# Reading a minibinder's interface with a bacterial globin

The binder covered a mostly helical surface of a globin from Psychromonas sp. MB-3u-54. Along one stretch, aromatic and aliphatic side chains lay beside arginines and a glutamate, and next to them was a hydrophobic patch bordered by histidines.

Target sequence: MSFESCEYGVGDNSYTMAGKLSGITKLVDDFYHNMNVFSKSKKIRDMHPSDLSESRKKLSCFLSGWLGGPKLYAEHYGSINIPLAHKHLSVGIEERDAWLLCMQKAIDQQPYEASFKIYLMAQLRVPAERIRMVSGT

Starting binder, 77 residues: QSNEEDIERVIELIDRLQYLMFVAGDEEEEKKVIKEIYKVFKKLGFSDRQINGFINFFKAQFGDSDGDSSSDSDSVF

Here is the predicted structure of the unmutated complex.
């Protein structure tokens, strides 16, 4: 059954709409699979360790709290300043767009309502563009 | 007008708002852009609560943590 009246963006509703931690884990797995196979994402992929198991855990934990669920990133890794943590990377417009494309394709494969897919991509644009803005200052 | 055009417009406005907040520091223009974001999200069918949640999330992400120094240098994104 599709969900039709959830007010995502309020409280933990986005976390629930994403399928809680198990749904977020699936989204992140699909995202990193896309990053491994999509040629336009090679440069972004090369910014990650060869073994993505820790990267998957970090992003899943981050998205949990970011969507209003449990603050798992802070529990396991402490606080993070997203722009500052990525400042030393060479992220240009092409790398930002490749990252967002990998995420868009992963989101499209999830059992999410169309409006939630739009909202989530708009939310994820914010940190992706902020990283691009600060990269290579 | 299609949802694609409205989605592209929201993306442009989000990028512009970040520029206004972190580069130009133009609070008056920020308010205008926030109002425009609101209008386009309404056209896409989002409720006031959802849009307010997005704006609050946006501000909280960039508000008072710019200078915070985390010892974790690994990329999350």

The binder's first and third helices lay against target residues 115 to 133, while its tail reached toward target F62, I82 and W99. All structures and effects on binding described here came from computation, not experiment. Each mutant was built on the best design up to that point, called the current lead.

## G53W, F54Y and G67L

Binder G53 grazed target G9 and Y119, F54 packed against target Y119, A122 and Q123, and G67 had no stable partner. The mutant was predicted to bind far more weakly than the starting design. It had no reliable pose, so crowding by the tryptophan or the added hydroxyl was only a possible explanation.

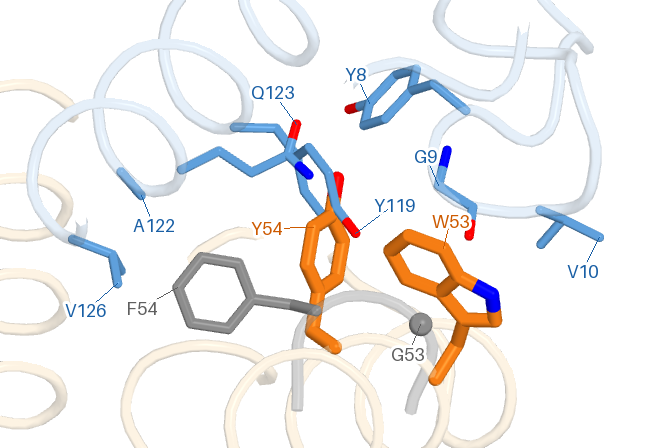
F54Y and G53W laid onto the earlier pose near target G9, Y119 and Q123, with old side chains gray, new ones orange and target residues blue. Here and below, any dashes link polar atoms that lie close in one sampled model; the text counts only contacts that most of the models share.

## D15L, Q50M and F54L

Binder D15 formed a salt bridge with target R125, Q50 lay against target Y8, and both Q50 and F54 made backbone hydrogen bonds with target Y119. Predicted affinity was much lower, and the complex could not be modelled with confidence. Losing the charge or the aromatic ring could have been responsible.

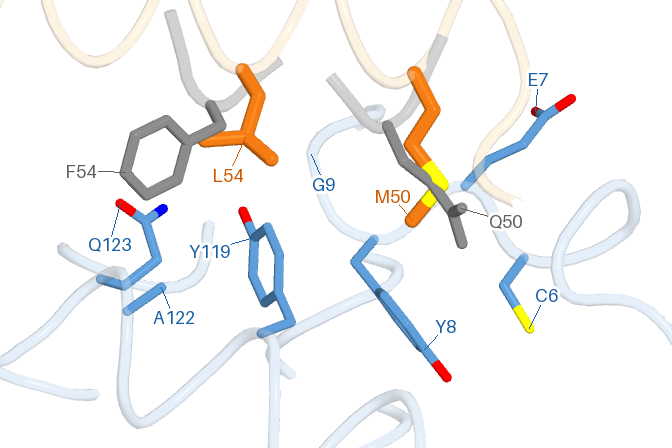
Q50M and F54L beside target Y8, Y119, A122 and Q123.

## F62L, D68M and F77P

In the binder's tail, F62 rested on target R130, D68 skimmed target N81, and F77 nestled among target F62, I82, H86, W99, P127 and I131. The combination was computed to be strongly unfavorable. The pose shifted, L62 kept only glancing contact, and P77 had no stable partner. M68 reached target P127 and R130, but this apparently could not replace a well-enclosed ring.

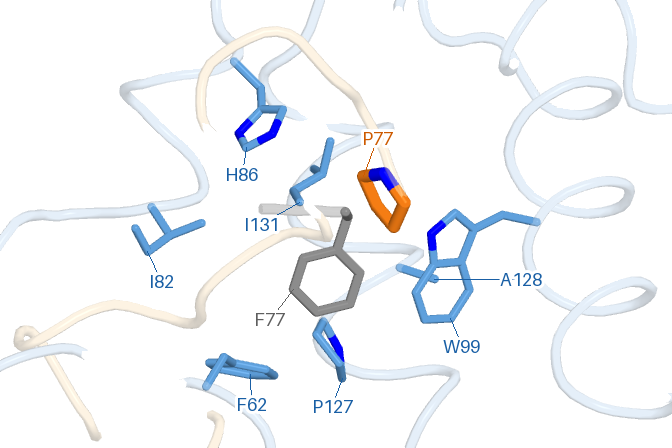
F77P with target F62, I82, W99 and I131.

## Q18F, R49K and D74Y

Binder Q18 hydrogen-bonded to the backbone of target V126, while R49 and D74 paired with target E7 and K58, respectively. This mutant was predicted to bind much more weakly. The binder moved, leaving F18 on target R130 and M133, K49 grazing target V10, and Y74 on target Y73. The new nonpolar contacts may not have repaid the lost polar ones.

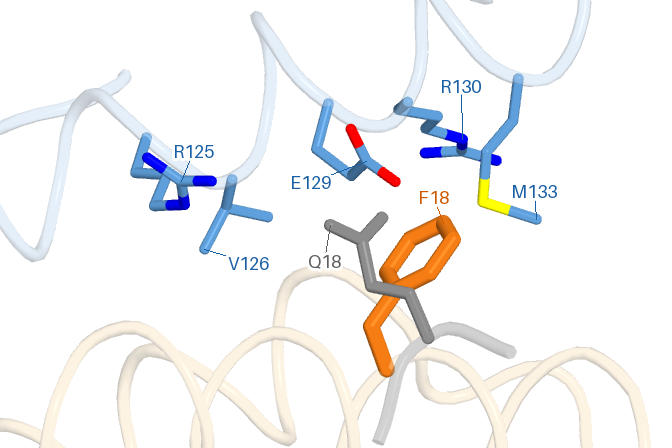
Q18F near target V126, R130 and M133.

## F46V, G67T and S73M

Binder F46, in the loop before the third helix, spanned target Y8, S115, I118 and Y119. G67 had no steady contact, and S73 brushed target A85. Predicted affinity was lower. V46 reached only target Y119, while T67 and M73 added little, suggesting that valine was too small to cover the patch.

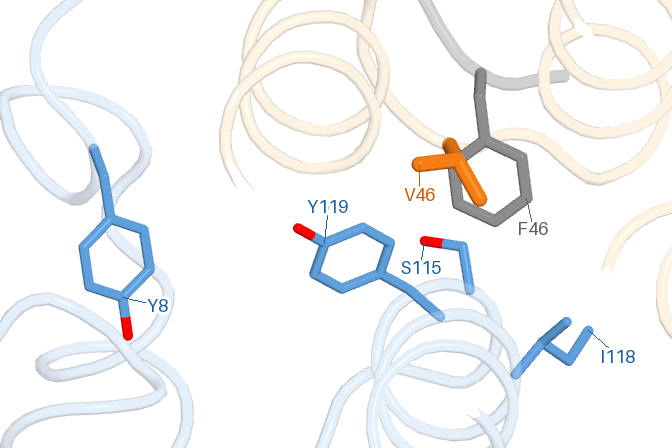
F46V beside target Y8, S115, I118 and Y119.

## F22Y, F57G and V76N

Binder F22 lay on target R130, F57 on target W66 and Q123, and V76 against a patch including target L59, F62 and Y73. The mutant was predicted to bind more tightly and became the current lead, carrying all three substitutions forward.

Y22 stayed on target R130, G57 made no stable contact, and N76 lay against target H48 with a backbone hydrogen bond to target Y32. Binder F62 gained target W66 and P83, and F77 gained target L59. Removing a bulky ring may have let the tail settle differently, although no substitution could be credited alone.

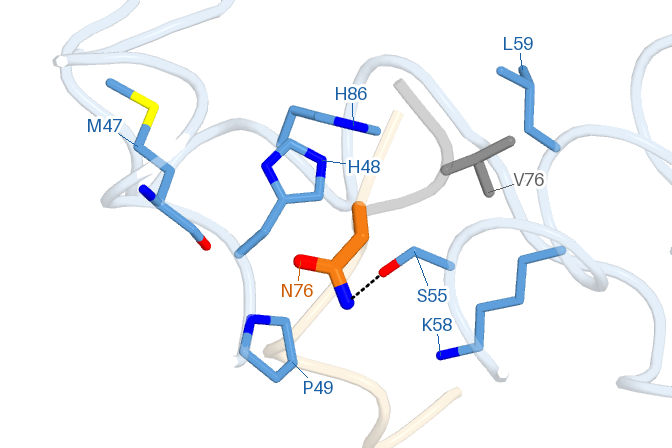
V76N near target H48, K58, L59 and H86.

## I14A, D15I and F58D

Binder I14 touched target A122, D15 paired with target R125, and F58 covered target V126. These changes were computed to be highly unfavorable, and no dependable pose emerged. Less nonpolar surface, a missing salt bridge and a carboxylate facing valine were all plausible costs.

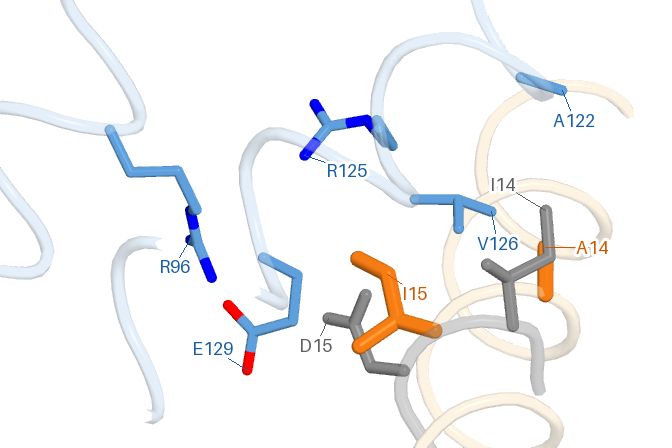
D15I and I14A beside target A122, R125 and E129.

## I11A, S69K and N76V

Binder I11 leaned on target R125, S69 had no regular partner, and N76 engaged target Y32 and H48. Predicted affinity was about the same, so the current lead stayed. A11 still touched target R125, and K69 grazed target I80 and N81. V76 met target K58, Y73 and H86, while binder F77 lost target L59 and F62, so gains and losses may have cancelled.

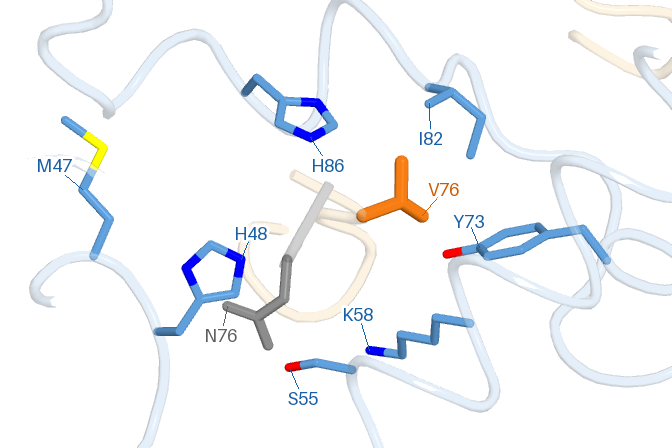
N76V near target H48, K58, Y73 and H86.

## I11L, Y22L and F58I

Binder I11, Y22 and F58 contacted target R125, R130 and V126, respectively. The mutant was predicted to bind about as tightly as the current lead and was not kept. In a shifted pose, L11 added target A122, L22 moved to target M133, and I58 stayed on target V126. These positions seemed to have some room for other hydrophobic shapes.

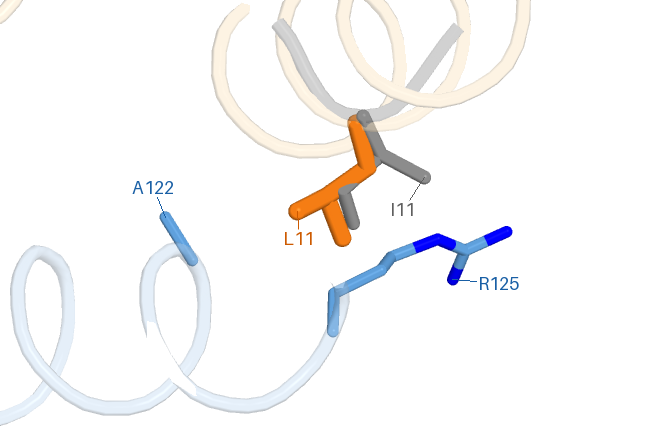
I11L with target A122 and R125.

## D15E, Q18G and F62T

Binder D15 bridged to target R125, Q18 lay on target V126 and M133, and F62 contacted target W66, P83, V126 and R130. Predicted affinity fell sharply, with no trustworthy pose. Glutamate preserved the charge, but glycine and threonine removed considerable packing surface, and glycine may also have loosened the first helix.

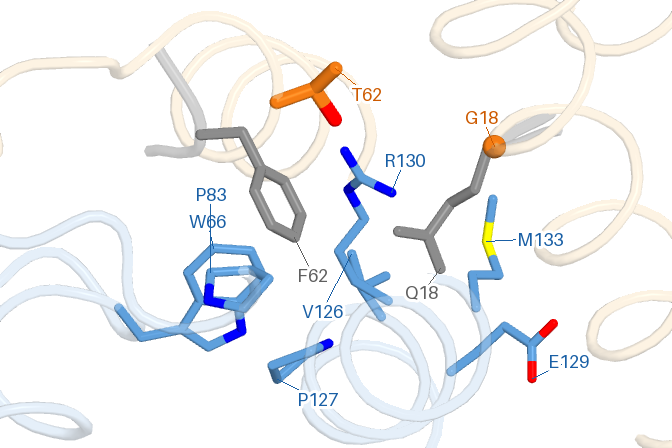
F62T and Q18G laid onto the earlier pose near target W66, P83, V126 and M133.

## I7M, F41V and F46Q

Binder I7 touched target I118, F41 brushed target Y119 and A122, and F46 covered target S115, I118 and Y119. Much weaker binding was predicted. The binder shifted, with M7 on target A122, V41 lacking stable contact, and Q46 keeping only target S115. The backbone hydrogen bonds to target Y119 also vanished, suggesting that the two rings had helped seat this region.

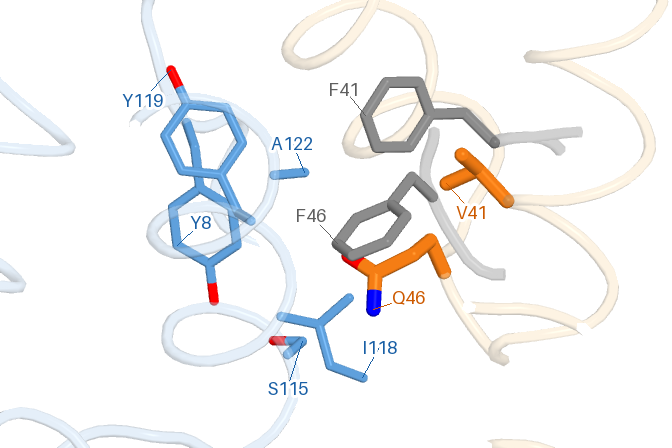
F46Q and F41V near target S115, I118 and Y119.

## I14K, R49I and N76T

In the current lead, I14 met target A122, R49 lay on target Y8, and N76 contacted target Y32 and H48. The set was computed to be very unfavorable and gave no convincing pose. One possible cause was placing a lysine at a nonpolar contact close to the positively charged target R125.

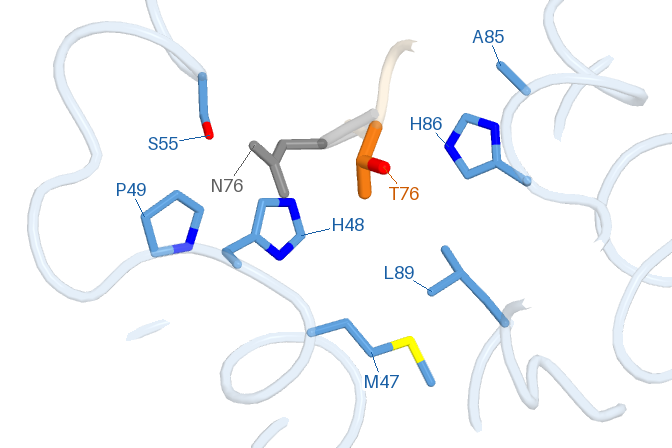
N76T near target H48, S55 and H86.

## F54H, F58V and G67W

Binder F54 and F58 together covered target Y119, A122, Q123 and V126, while G67 skimmed target residues 79 to 81. The mutant was predicted to bind far more weakly, and its placement was uncertain. A more polar ring and a smaller neighbor may have weakened the hydrophobic face of the third helix, though the tryptophan could also have interfered.

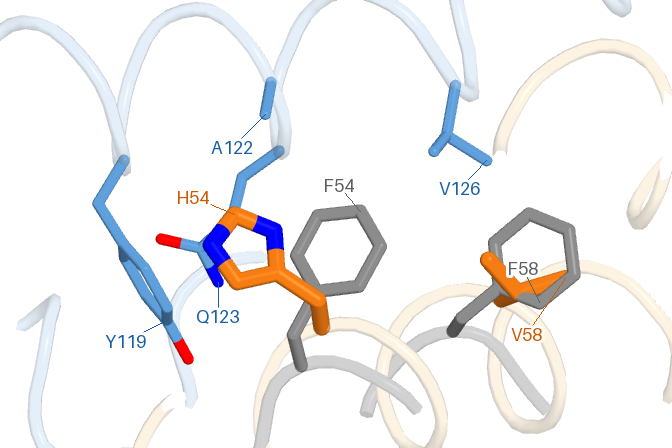
F54H and F58V laid onto the earlier pose beside target Y119, A122, Q123 and V126.

## Q18H, D64V and D72E

Binder Q18 hydrogen-bonded to the backbone of target V126, D64 paired with target K71, and D72 grazed target A85. Predicted affinity was essentially unchanged, and the current lead was retained. H18 kept the hydrogen bond and added target E129 and R130, whereas V64 and E72 had no steady partners. Histidine appeared to be a workable stand-in for glutamine.

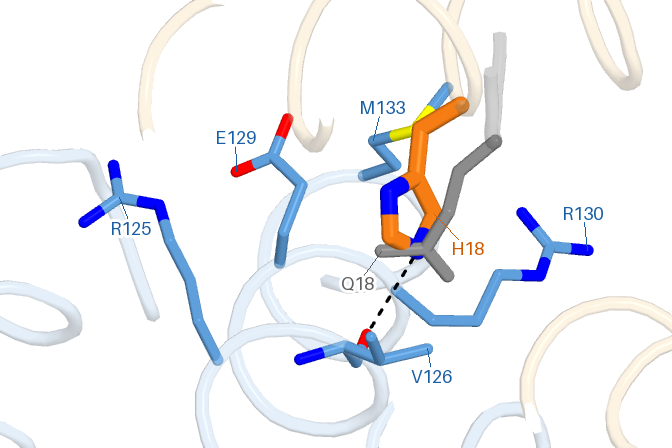
Q18H with target V126, E129, R130 and M133.

## D15P, Q18K and Y22A

Along the binder's first helix, D15 engaged target R125, Q18 target V126 and M133, and Y22 target R130. These substitutions were computed to be severely unfavorable, leaving no credible pose. Proline probably disturbed the helix as well as removing the salt bridge, and lysine would have brought positive charge near the target's arginines.

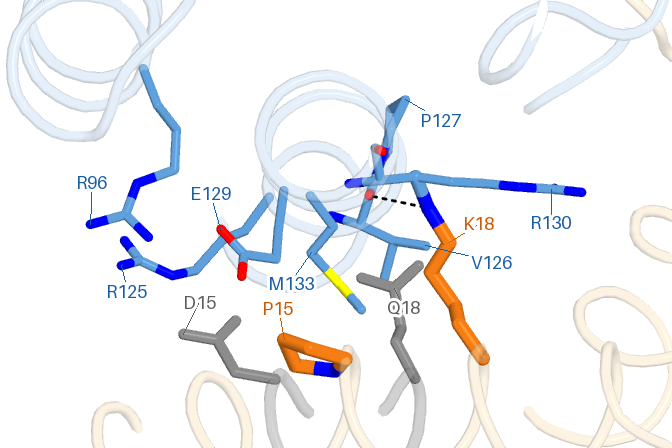
Q18K and D15P near target R125, V126 and R130.

## R49K, G67A and S73G

Binder R49 rested on target Y8, while G67 and S73 had only marginal contacts, near target N81 and H88. Predicted affinity barely changed, and the mutant was set aside. K49 packed against target V10, and A67 and G73 had no stable contacts. This tolerance suggested that Q18F or D74Y explained the earlier loss in the mutant containing R49K, although the background differed.

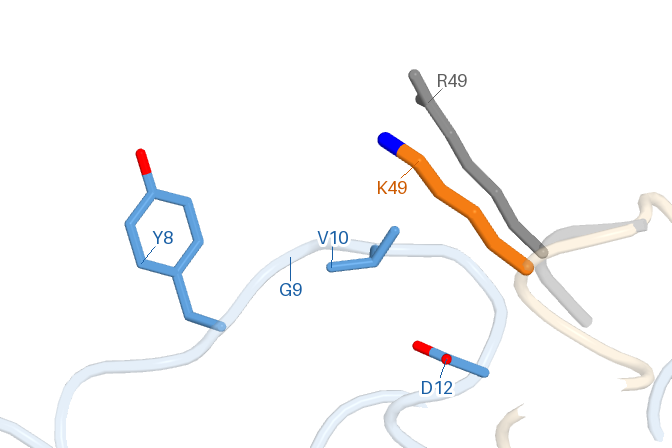
R49K beside target Y8 and V10.

## D15N, F46Y and Q50S

Binder D15 paired with target R125, F46 covered target S115, I118 and Y119, and Q50 made a backbone hydrogen bond with target Y119. Despite the modest chemical changes, predicted affinity was far lower, and no pose was reliable. Neutralizing the aspartate or adding a hydroxyl at a largely nonpolar contact could have been costly.

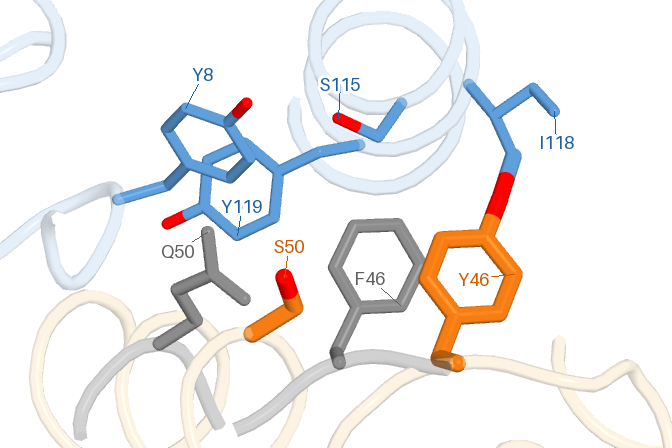
F46Y and Q50S near target S115, I118 and Y119.

## I11A, Q18L and Q61F

Binder I11 lay on target R125, Q18 hydrogen-bonded to the backbone of target V126, and Q61 to that of target G65 and W66. The mutant was predicted to bind more tightly and became the current lead, with all three substitutions retained.

A11 gained a backbone hydrogen bond with target R125, and L18 packed against target V126, E129 and M133. F61 settled among target F62, W66, P83, P127 and R130, while binder I14 and F54 both gained target V126. Broader nonpolar packing probably outweighed the lost hydrogen bonds. Since I11A had appeared in a neutral mutant, Q18L and Q61F were the likelier contributors, but neither was tested alone.

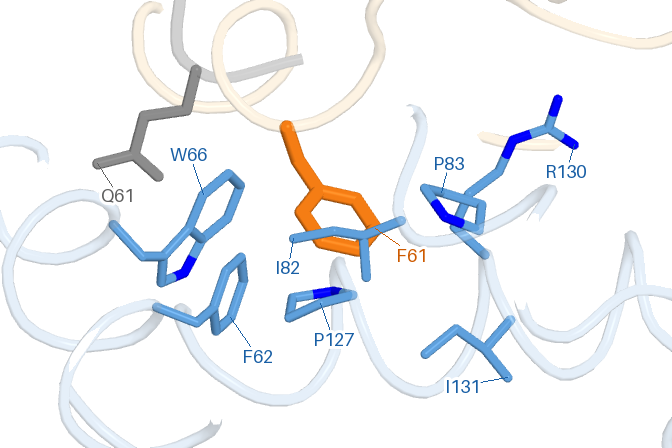
Q61F among target F62, W66, P83, P127 and R130.

## The resulting design

The best design combined I11A, Q18L, F22Y, F57G, Q61F and V76N. It was predicted to bind far more tightly than the starting binder, with a confidently modelled interface.

Final sequence: QSNEEDIERVAELIDRLLYLMYVAGDEEEEKKVIKEIYKVFKKLGFSDRQINGFINGFKAFFGDSDGDSSSDSDSNF

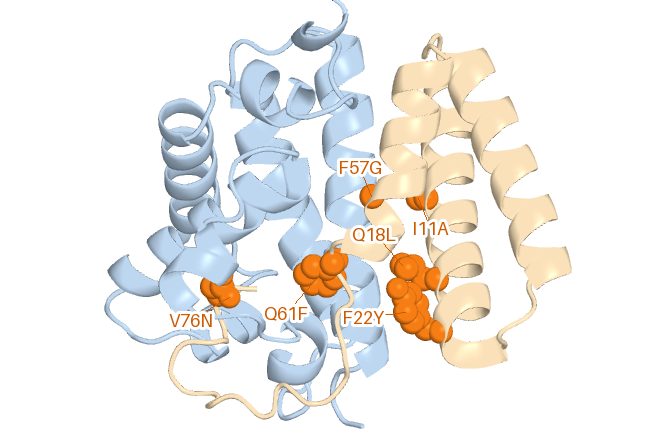
The whole final complex, with the target pale blue, the binder pale orange and side chains that differ from the start as orange spheres.

## What this target wants from a binder

The predictions favored a hydrophobic face along target residues 118 to 126, supplied by binder I14, F46, F54 and F58. Beside it, they favored aspartate at binder position 15, which in the final design paired with target R96 and R125. Every mutant that changed binder I14, D15, F46 or F54 had lower predicted affinity, although other substitutions always came along.

The best model also placed leucine at binder position 18, against target V126 and M133, and phenylalanines at binder positions 61, 62 and 77. F61 met target W66 and P127, binder F62 covered target P83 and R130, and F77 lay against target I82, W99 and I131.

There was more latitude elsewhere in the binder: position 11 accepted alanine or leucine, 22 leucine, 49 lysine, 58 isoleucine, and 76 valine or asparagine. The combinations to avoid, according to the predictions, were those that removed the aspartate, made the central hydrophobic side chains much smaller or more polar, or put lysine or proline on the contact face of the first helix.